# Shaping a nanobody against a Spo0A homolog

The starting design was a 118-residue nanobody, modelled against the stage 0 sporulation protein A homolog of Flavonifractor plautii.

Target sequence, possibly a single domain: MKRSILVVDQSLDYCRWVTHALNGPMTEVLSALSTDEAIKFYTKYRFCLVIIDGVLAEQNKTRLLKILRETRVVPILALLPSVTSEKRTLFLRGGATAVLEKSCLVSELVAQTESLINLYLALNPEDGQFYTLAYGMDFIIDYMRHQLILDGEPIDMPRKEFEVLYDLARHPNQVLSAEQLYAHVWPDESCFNADASIKNHIMKIRKKLARYGKDCIRNVWGVGYSFSYPG

Starting nanobody: QVQLVEYGGGSVQAGGYLRLSCVASGSISGIFIMGWYRQAPGKERELVASILNNGITHYADSVKGRFTISRDNAKNTVYLQMNSLKPEDTAVYYCAALQNLPRLTYYWGQGTQVTVSS

Predicted structure:
């Protein structure tokens, strides 16, 4: 099961922009183009975050936010064309967890989203447990928190290196080609030189693992890469 | 803080069986994996088995097929069923837990002796 995000906005183009910003191997975005569709999806599917157009949510004095809040405890990010003190206060009191401008940078949207999802998972650990890979208690990959733990130490790793490692580790003893790894980790990008890109990421991952004596990624010449952790 | 208390150690003849349990108490929110380690005299501590909250297990090669780890989430208890015991299984067995709330922390039990005589 993937981390599921509900995006509620009447603009299909904006929903696509959010989807491209947030989509990933273990993250899916579902778009609702109306309040009625949002309620239908919210009652039918389990989400770890709702991102909602503030103009749409403002209808009936933020009644949609109250309905969502009363149904389940899920973080709600409201996106507004402009954020004033009065608007921020209105939305926070109406049930939004955070407020951000629609004109924000992709990096700001991603950071806010991950912060809210991490809070949700801290409060609902059962929802995150399918994404944790544990090889004993000394090699742990927590995808929901983007955290690699080696011998009890959290390891600092760039997001794309972490995602390549996770994709390999979730398919243990299976050979994944550079094209498969690239497509899984960069789903919105065309693959013009996946071999070179993946080789570089694998090299950096191996260097970090080697500091802890972990040798768990094999090259399969002419085919790709495989993960194996000895027990 | 989290406290781990082991039960069920003791002496048994080779080919016998024992069942260990470990009860977690205190601020147990955020524990996502529990397991067993063992340490024989003069040897390094080694993983025996671990179990995630979702029931996914991992075993050391030396115990696969003989030992079974399980958990009862309602009682915050993890079990190690040890069958077909051998003298080389003689060790102090330690319960361990890993908590990731508010931050990553290992916890260890006091240990319980398991002795397997020939």
């Amino acid at each position: 099961m993937k981390r599921s995000i509900l995006v509620v906005d009447q603009s299909l183009d904006y929903c696509r922009w959010v989807t491209h910003a947030l989509n990933g191997p273990m993250t899916e975005v579902l778009s609702a183009l109306s309040t009625d569709e949002a309620i239908k999806f919210y009652t039918k599917y389990r989400f770890c975050l709702v991102i909602i157009d503030g103009v749409l949510a403002e209808q009936n004095k933020t009644r949609l936010l109250k309905i969502l809040r009363e149904t389940r405890v899920v973080p709600i990010l409201a996106l507004l064309p402009s954020v004033t003190s009065e608007k921020r206060t209105l939305f926070l009191r109406g049930g939004a967890t955070a407020v951000l401008e629609k004109s924000c940078l992709v990096s700001e949207l991603v950071a806010q989203t991950e912060s809210l999802i991490n809070l949700y998972l801290a409060l609902n650990p059962e929802d995150g447990q399918f994404y944790t890979l544990a090889y004993g208690m000394d090699f742990i990959i927590d995808y929901m928190r983007h955290q690699l733990i080696l011998d009890g130490e959290p390891i600092d790793m760039p997001r794309k290196e972490f995602e390549v490692l996770y994709d390999l580790a979730r398919h243990p003893n299976q050979v994944l080609s550079a094209e498969q790894l690239y497509a899984h980790v960069w789903p919105d990008e065309s693959c013009f030189n996946a071999d070179a890109s993946i080789k570089n990421h694998i090299m950096k991952i191996r260097k970090k693992l080697a500091r802890y004596g972990k040798d768990c990624i094999r090259n399969v010449w002419g085919v790709g890469y495989s993960f194996s952790y000895p027990g | 803080q989290v406290q781990l208390v082991e039960y069920g150690g003791g002496s048994v003849q080779a080919g016998g069986y024992l069942r260990l349990s470990c009860v977690a108490s205190g601020s147990i929110s955020g524990i996502f994996i529990m397991g067993w380690y063992r340490q024989a005299p003069g040897k390094e501590r080694e993983l025996v088995a671990s179990i995630l909250n979702n029931g996914i297990t991992h075993y050391a090669d030396s115990v696969k097929g003989r030992f079974t780890i399980s958990r009862d989430n309602a009682k915050n208890t993890v079990y190690l069923q040890m069958n077909s015991l051998k003298p080389e299984d003689t060790a102090v067995y330690y319960c361990a837990a890993l908590q990731n709330l508010p931050r990553l922390t290992y916890y260890w039990g006091q240990g319980t002796q398991v002795t397997v005589s020939s």

All structures and binding outcomes here were predicted by computation, and none was measured in an experiment. Numbering runs sequentially along each chain and follows no antibody scheme.

All three binding loops (CDRs) and part of the framework met the target. The binder's Ile33, Tyr37, Ser50, Ala96 and Tyr106 gathered around target Met137, while Phe32 rested on target Ile140 and Leu52 on target Ala134. Each variant was built on the running best, and its substitutions were carried forward only if it improved on that design.

## CDR2 and the CDR3 loop

Changing leucine 52 to isoleucine and asparagine 100 to valine was predicted to weaken binding. Leu52 had rested on target Ala134, and Asn100 had hydrogen-bonded to target Gln147. Valine's side chain cannot make that bond, but the variant's placement was too uncertain to confirm a cause.

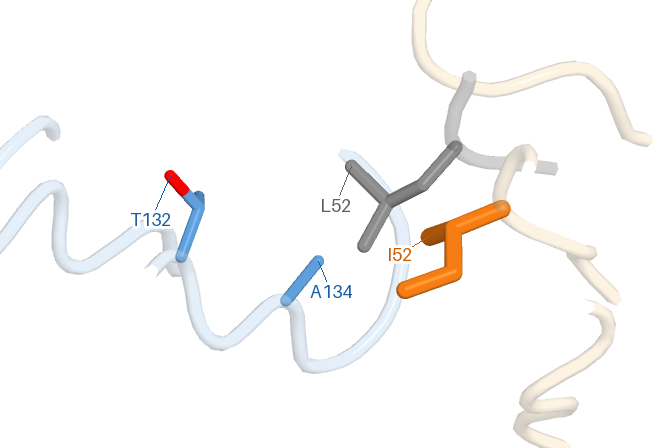
Leucine 52 to isoleucine near target Thr132 and Ala134, with the old side chain gray, the new one orange and target residues blue. Each close-up shows one of several predicted models, with close polar atoms joined by dashes; the text follows the consensus of the predictions, so the two can differ.

Serine 50 to aspartate, paired with leucine 101 to arginine, was computed to be highly unfavorable. Ser50 had sat against target Met137, whereas Leu101 only grazed target Ala122. No reliable arrangement emerged, though burying a charge beside methionine would plausibly be costly.

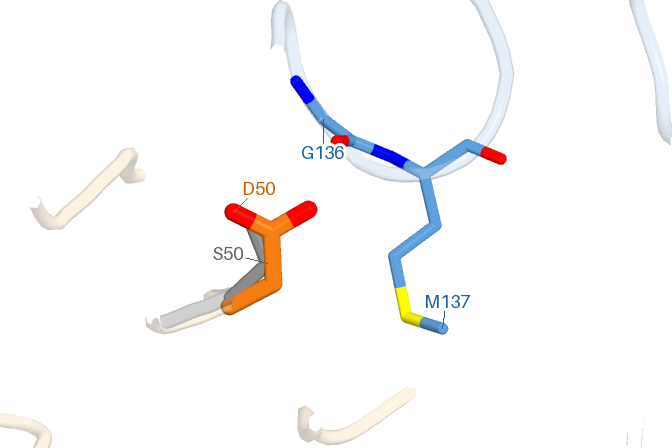
Serine 50 to aspartate, overlaid on the earlier pose, with target Gly136 and Met137.

Phenylalanine 32 to tyrosine, again with leucine 101 to arginine, was predicted to stabilize the complex, giving a new running best. Tyr32 kept the contact with target Ile140 and added hydrogen bonds to target Thr132, Asp142 and, through its backbone, Gln129. Arg101 merely brushed target Pro125. Elsewhere, binder Tyr37 gained a hydrogen bond to target Asp138, while Asn100 lost its bond to target Gln147. Neither substitution could be credited alone.

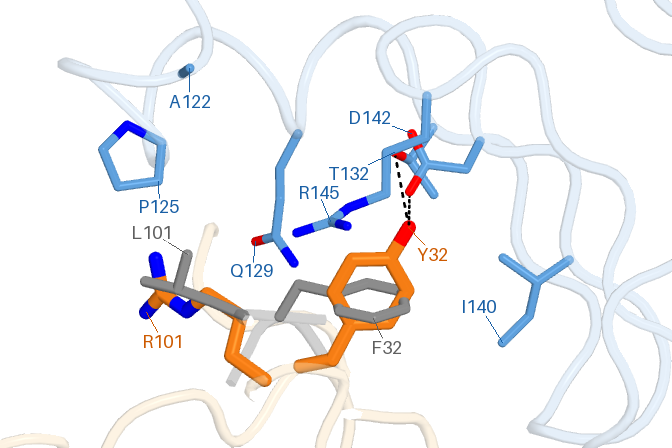
Phenylalanine 32 to tyrosine and leucine 101 to arginine, with target Pro125, Gln129, Thr132, Ile140 and Asp142.

## Around the target's Met137

Substituting isoleucine 33 to aspartate and serine 50 to tyrosine was predicted to destabilize the complex severely. The old residues had touched target Met137 and Gly136, respectively, and the variant could not be placed with confidence. Charge and bulk probably both suited this close, nonpolar patch poorly.

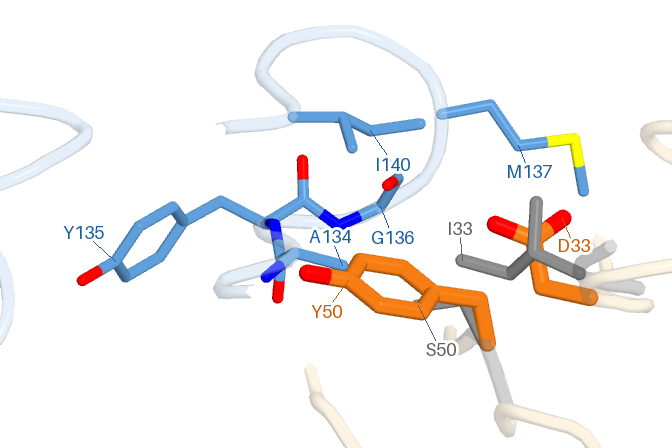
Isoleucine 33 to aspartate and serine 50 to tyrosine, overlaid on the earlier pose, with target Gly136 and Met137.

On its own, glycine 35 to methionine was predicted to weaken binding greatly. Gly35 had lain just within reach of target Met137. The new complex was poorly defined, but a long side chain may have taken space that the target's methionine needed.

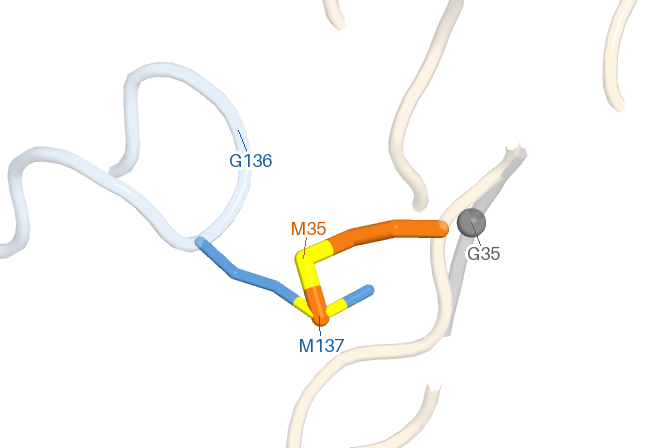
Glycine 35 to methionine, overlaid on the earlier pose, with target Gly136 and Met137.

Leucine 98 to phenylalanine was computed to be strongly unfavorable. Leu98 had nestled against target Met137, and the variant found no convincing fit. Both side chains are hydrophobic, so the ring's size or shape was the likelier problem.

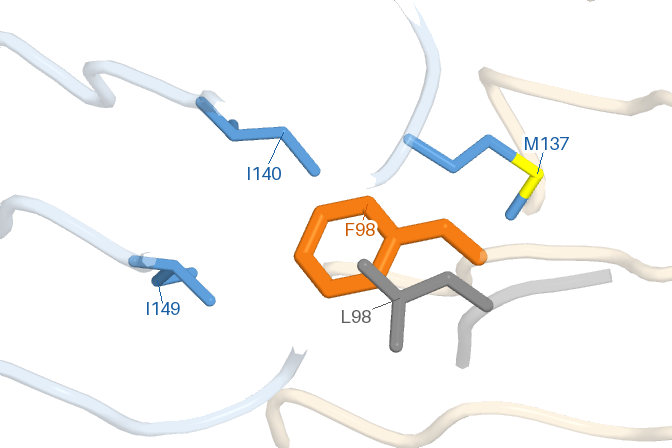
Leucine 98 to phenylalanine, with target Met137, Ile140 and Ile149.

## Facing the target's Gln129 and Thr132

Together, tyrosine 32 to histidine and asparagine 100 to proline were predicted to weaken binding sharply. Tyr32 had hydrogen-bonded to target Thr132 and Asp142, while Asn100 skimmed target Arg145. The new contacts were uncertain, but histidine may have fallen short of those partners, or proline may have distorted CDR3.

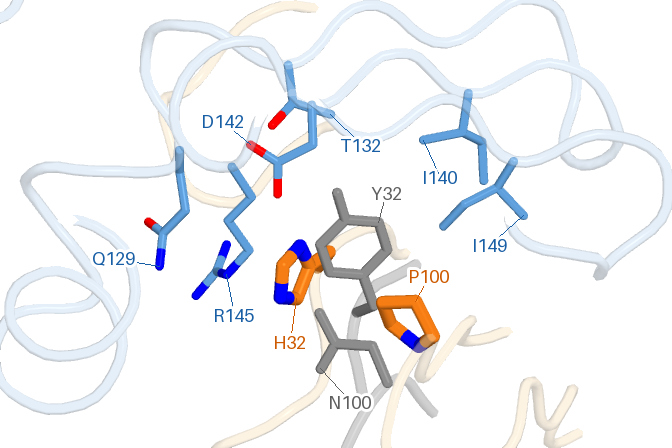
Tyrosine 32 to histidine and asparagine 100 to proline, with target Thr132, Asp142 and Arg145.

The variant carrying asparagine 53 to aspartate and isoleucine 56 to glutamate was computed to be very unfavorable. Asn53 had bonded through its backbone to target Gln129, and Ile56 had no consistent partner. With no dependable model of the variant, the contacts did not explain so large a loss.

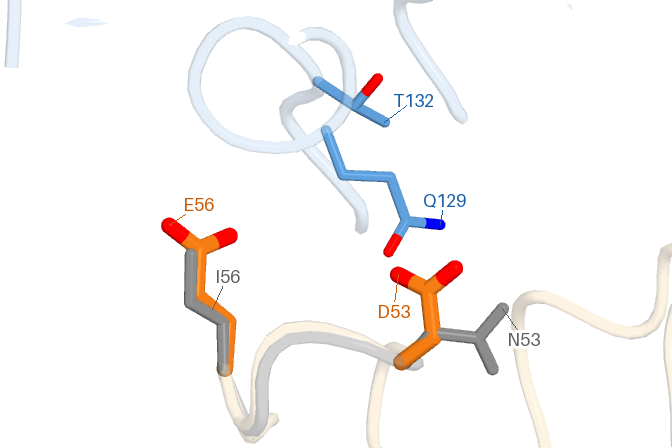
Asparagine 53 to aspartate and isoleucine 56 to glutamate, overlaid on the earlier pose, with target Gln129 and Thr132.

Isoleucine 33 to serine, alongside leucine 52 to phenylalanine, was predicted to destabilize the complex greatly. Ile33 had leaned on target Met137, and Leu52 on target Gln129 and Ala134. The binder's position was left unresolved, though serine likely gave up nonpolar packing and the ring may have crowded its neighbors.

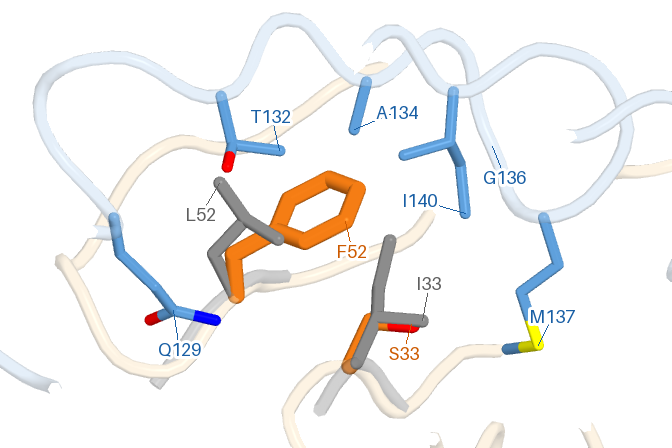
Isoleucine 33 to serine and leucine 52 to phenylalanine, overlaid on the earlier pose, with target Gln129, Ala134 and Met137.

## CDR3 and neighboring CDR1

Changing asparagine 100 to tyrosine and proline 102 to phenylalanine was predicted to strengthen binding, and both were kept. The old residues had scarcely engaged the target. Tyr100 now lay against target Pro125, Gly128 and Gln129 and hydrogen-bonded to Asp142 and Arg145, using both its broad ring and its polar groups. Phe102 met target Ala122 and bonded through its backbone to Arg145. The binder shifted, and its Tyr32 let go of target Ile140 and Asp142, a cost the added CDR3 contacts apparently outweighed.

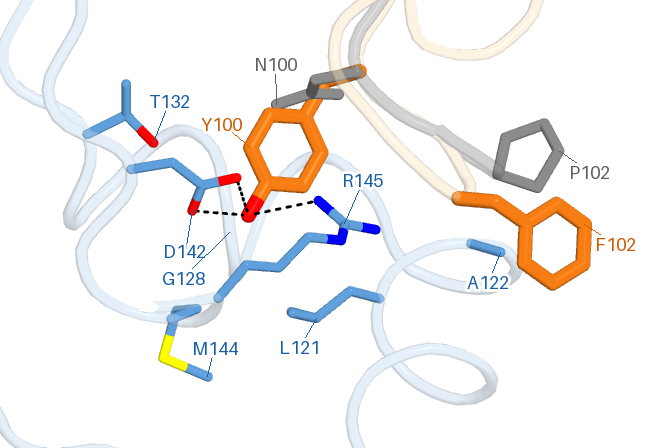
Asparagine 100 to tyrosine and proline 102 to phenylalanine, with the old binder overlaid on the new pose beside target Ala122, Gly128, Asp142 and Arg145.

Tyrosine 32 to threonine with serine 50 to threonine was computed to be unfavorable. Tyr32 had covered target Gln129 and Thr132, whereas Thr32 hardly reached the latter. Thr50 kept target Met137 and added Gly136, which perhaps could not make up for the missing ring.

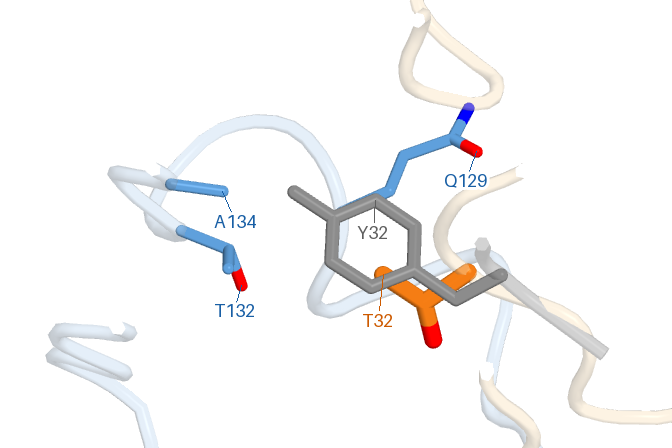
Tyrosine 32 to threonine, with target Gln129, Thr132 and Ala134.

Reverting tyrosine 32 to phenylalanine was predicted to stabilize the complex, and this became the running best. The ring still covered target Gln129 and Thr132, but the hydrogen bond to the Thr132 backbone was gone. In the shifted pose, the hydroxyl may not have repaid the cost of shedding its water.

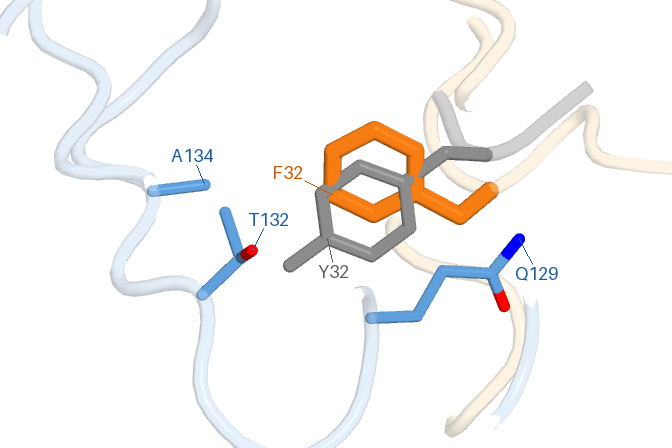
Tyrosine 32 to phenylalanine, with target Gln129, Thr132 and Ala134.

## The central patch and its rim

Isoleucine 33 to tyrosine, combined with histidine 58 to tyrosine, was predicted to weaken binding. Tyr33 spread from target Met137 onto Ala134 and Gly136, while Tyr58 traded target Gly136 and Tyr229 for Pro230. In the framework, Leu47 left target Gly136 and Met137, and Tyr37 lost its bond to target Asp138, suggesting that the larger rings unseated their neighbors.

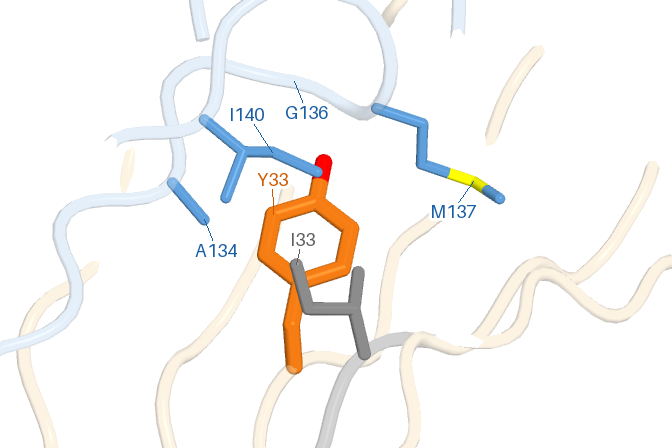
Isoleucine 33 to tyrosine, with target Ala134, Gly136 and Met137.

With serine 50 to glycine and phenylalanine 102 to asparagine, the computed effect was unfavorable. Gly50 retained little of serine's contact with target Met137. Asn102 gained a backbone hydrogen bond with target Pro125 but gave up packing against Ala122, so reduced surface contact may explain the loss.

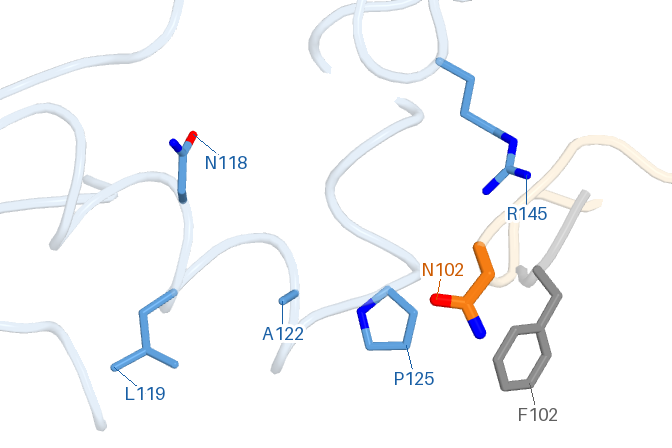
Phenylalanine 102 to asparagine, with target Ala122, Pro125 and Arg145.

Serine 29 to phenylalanine and leucine 52 to lysine were together computed to be favorable, and both were carried forward. Phe29 settled against target Pro125, which serine had only grazed, while Lys52 loosened the contact with target Ala134. Aromatic rings pair well with proline, making Phe29 a plausible contributor, though it was never tested alone.

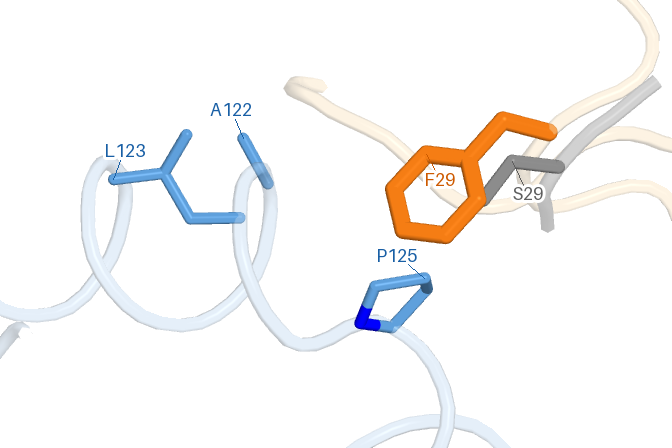
Serine 29 to phenylalanine, with target Ala122, Leu123 and Pro125.

## Along the target's helices

Changing serine 50 to arginine and phenylalanine 102 to arginine was predicted to destabilize the complex severely. Position 50 abandoned target Met137 for a hydrogen bond to the Gly231 backbone. Phe102 had by now been resting on target Leu119 and Ala122, whereas Arg102 offered only a backbone bond to target Arg145. Long, charged side chains seemed poor replacements at these nonpolar spots.

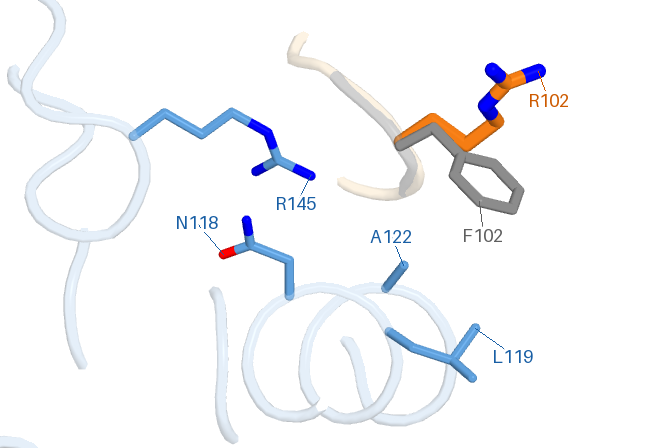
Phenylalanine 102 to arginine, with target Asn118, Leu119, Ala122 and Arg145.

Reverting tyrosine 100 to asparagine and arginine 101 to leucine was predicted to weaken binding greatly. Asn100 kept a hydrogen bond to target Arg145 but lost the ring's packing and the bond to Asp142. Leu101 retained its backbone bond to target Arg145 but lacked arginine's link to the Ala122 backbone. Either loss could have contributed.

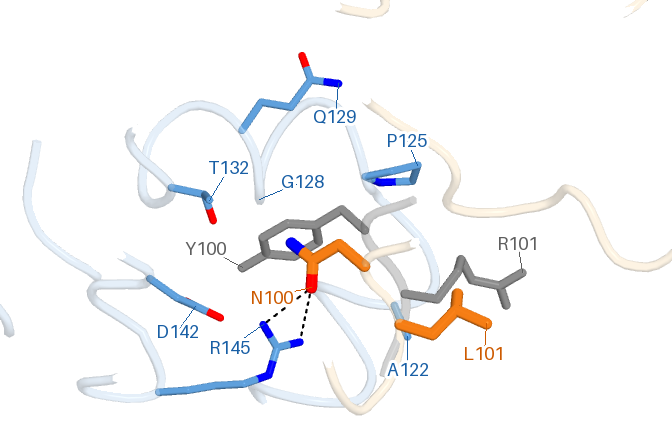
Tyrosine 100 to asparagine and arginine 101 to leucine, with target Ala122, Pro125, Asp142 and Arg145.

## The whole interface

The overall best design carried serine 29 to phenylalanine, leucine 52 to lysine, asparagine 100 to tyrosine, leucine 101 to arginine and proline 102 to phenylalanine, with position 32 back at its original phenylalanine. It was predicted to bind far more strongly than the start, through a confidently modelled interface.

Final nanobody: QVQLVEYGGGSVQAGGYLRLSCVASGSIFGIFIMGWYRQAPGKERELVASIKNNGITHYADSVKGRFTISRDNAKNTVYLQMNSLKPEDTAVYYCAALQYRFRLTYYWGQGTQVTVSS

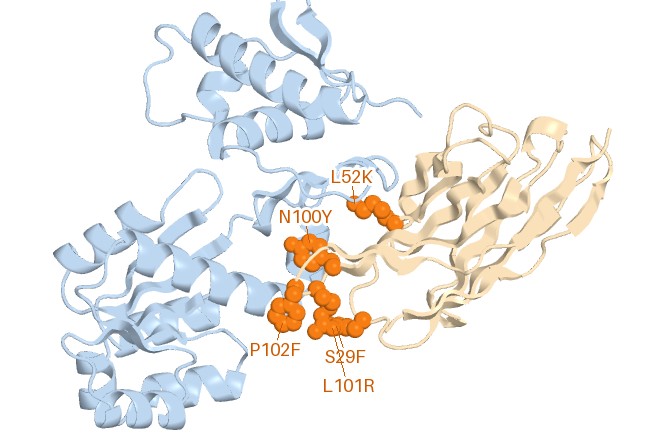
The final complex, with the target pale blue, the binder pale orange and side chains that differ from the start as orange spheres.

The predictions favored a snug, uncharged pocket for target Met137, formed by binder Ile33, Tyr37, Leu47, Ser50, Ala96 and Tyr106, with Tyr37 also bonding to target Asp138. Extra bulk at nearby Gly35 or Leu98 was strongly disfavored. Every replacement of Ile33 or Ser50 also lost, although always alongside another substitution.

Beyond that pocket, they favored aromatic surfaces: Phe29 on target Pro125, Phe32 over target Gln129 and Thr132, and Phe102 on target Leu119 and Ala122. Tyr100 combined packing with hydrogen bonds to target Asp142 and Arg145, and Arg101 supplied a bond to the target's backbone. Most of these preferences came from paired substitutions, but together they argued for keeping the outer rings and avoiding charge or added bulk around the target's methionine.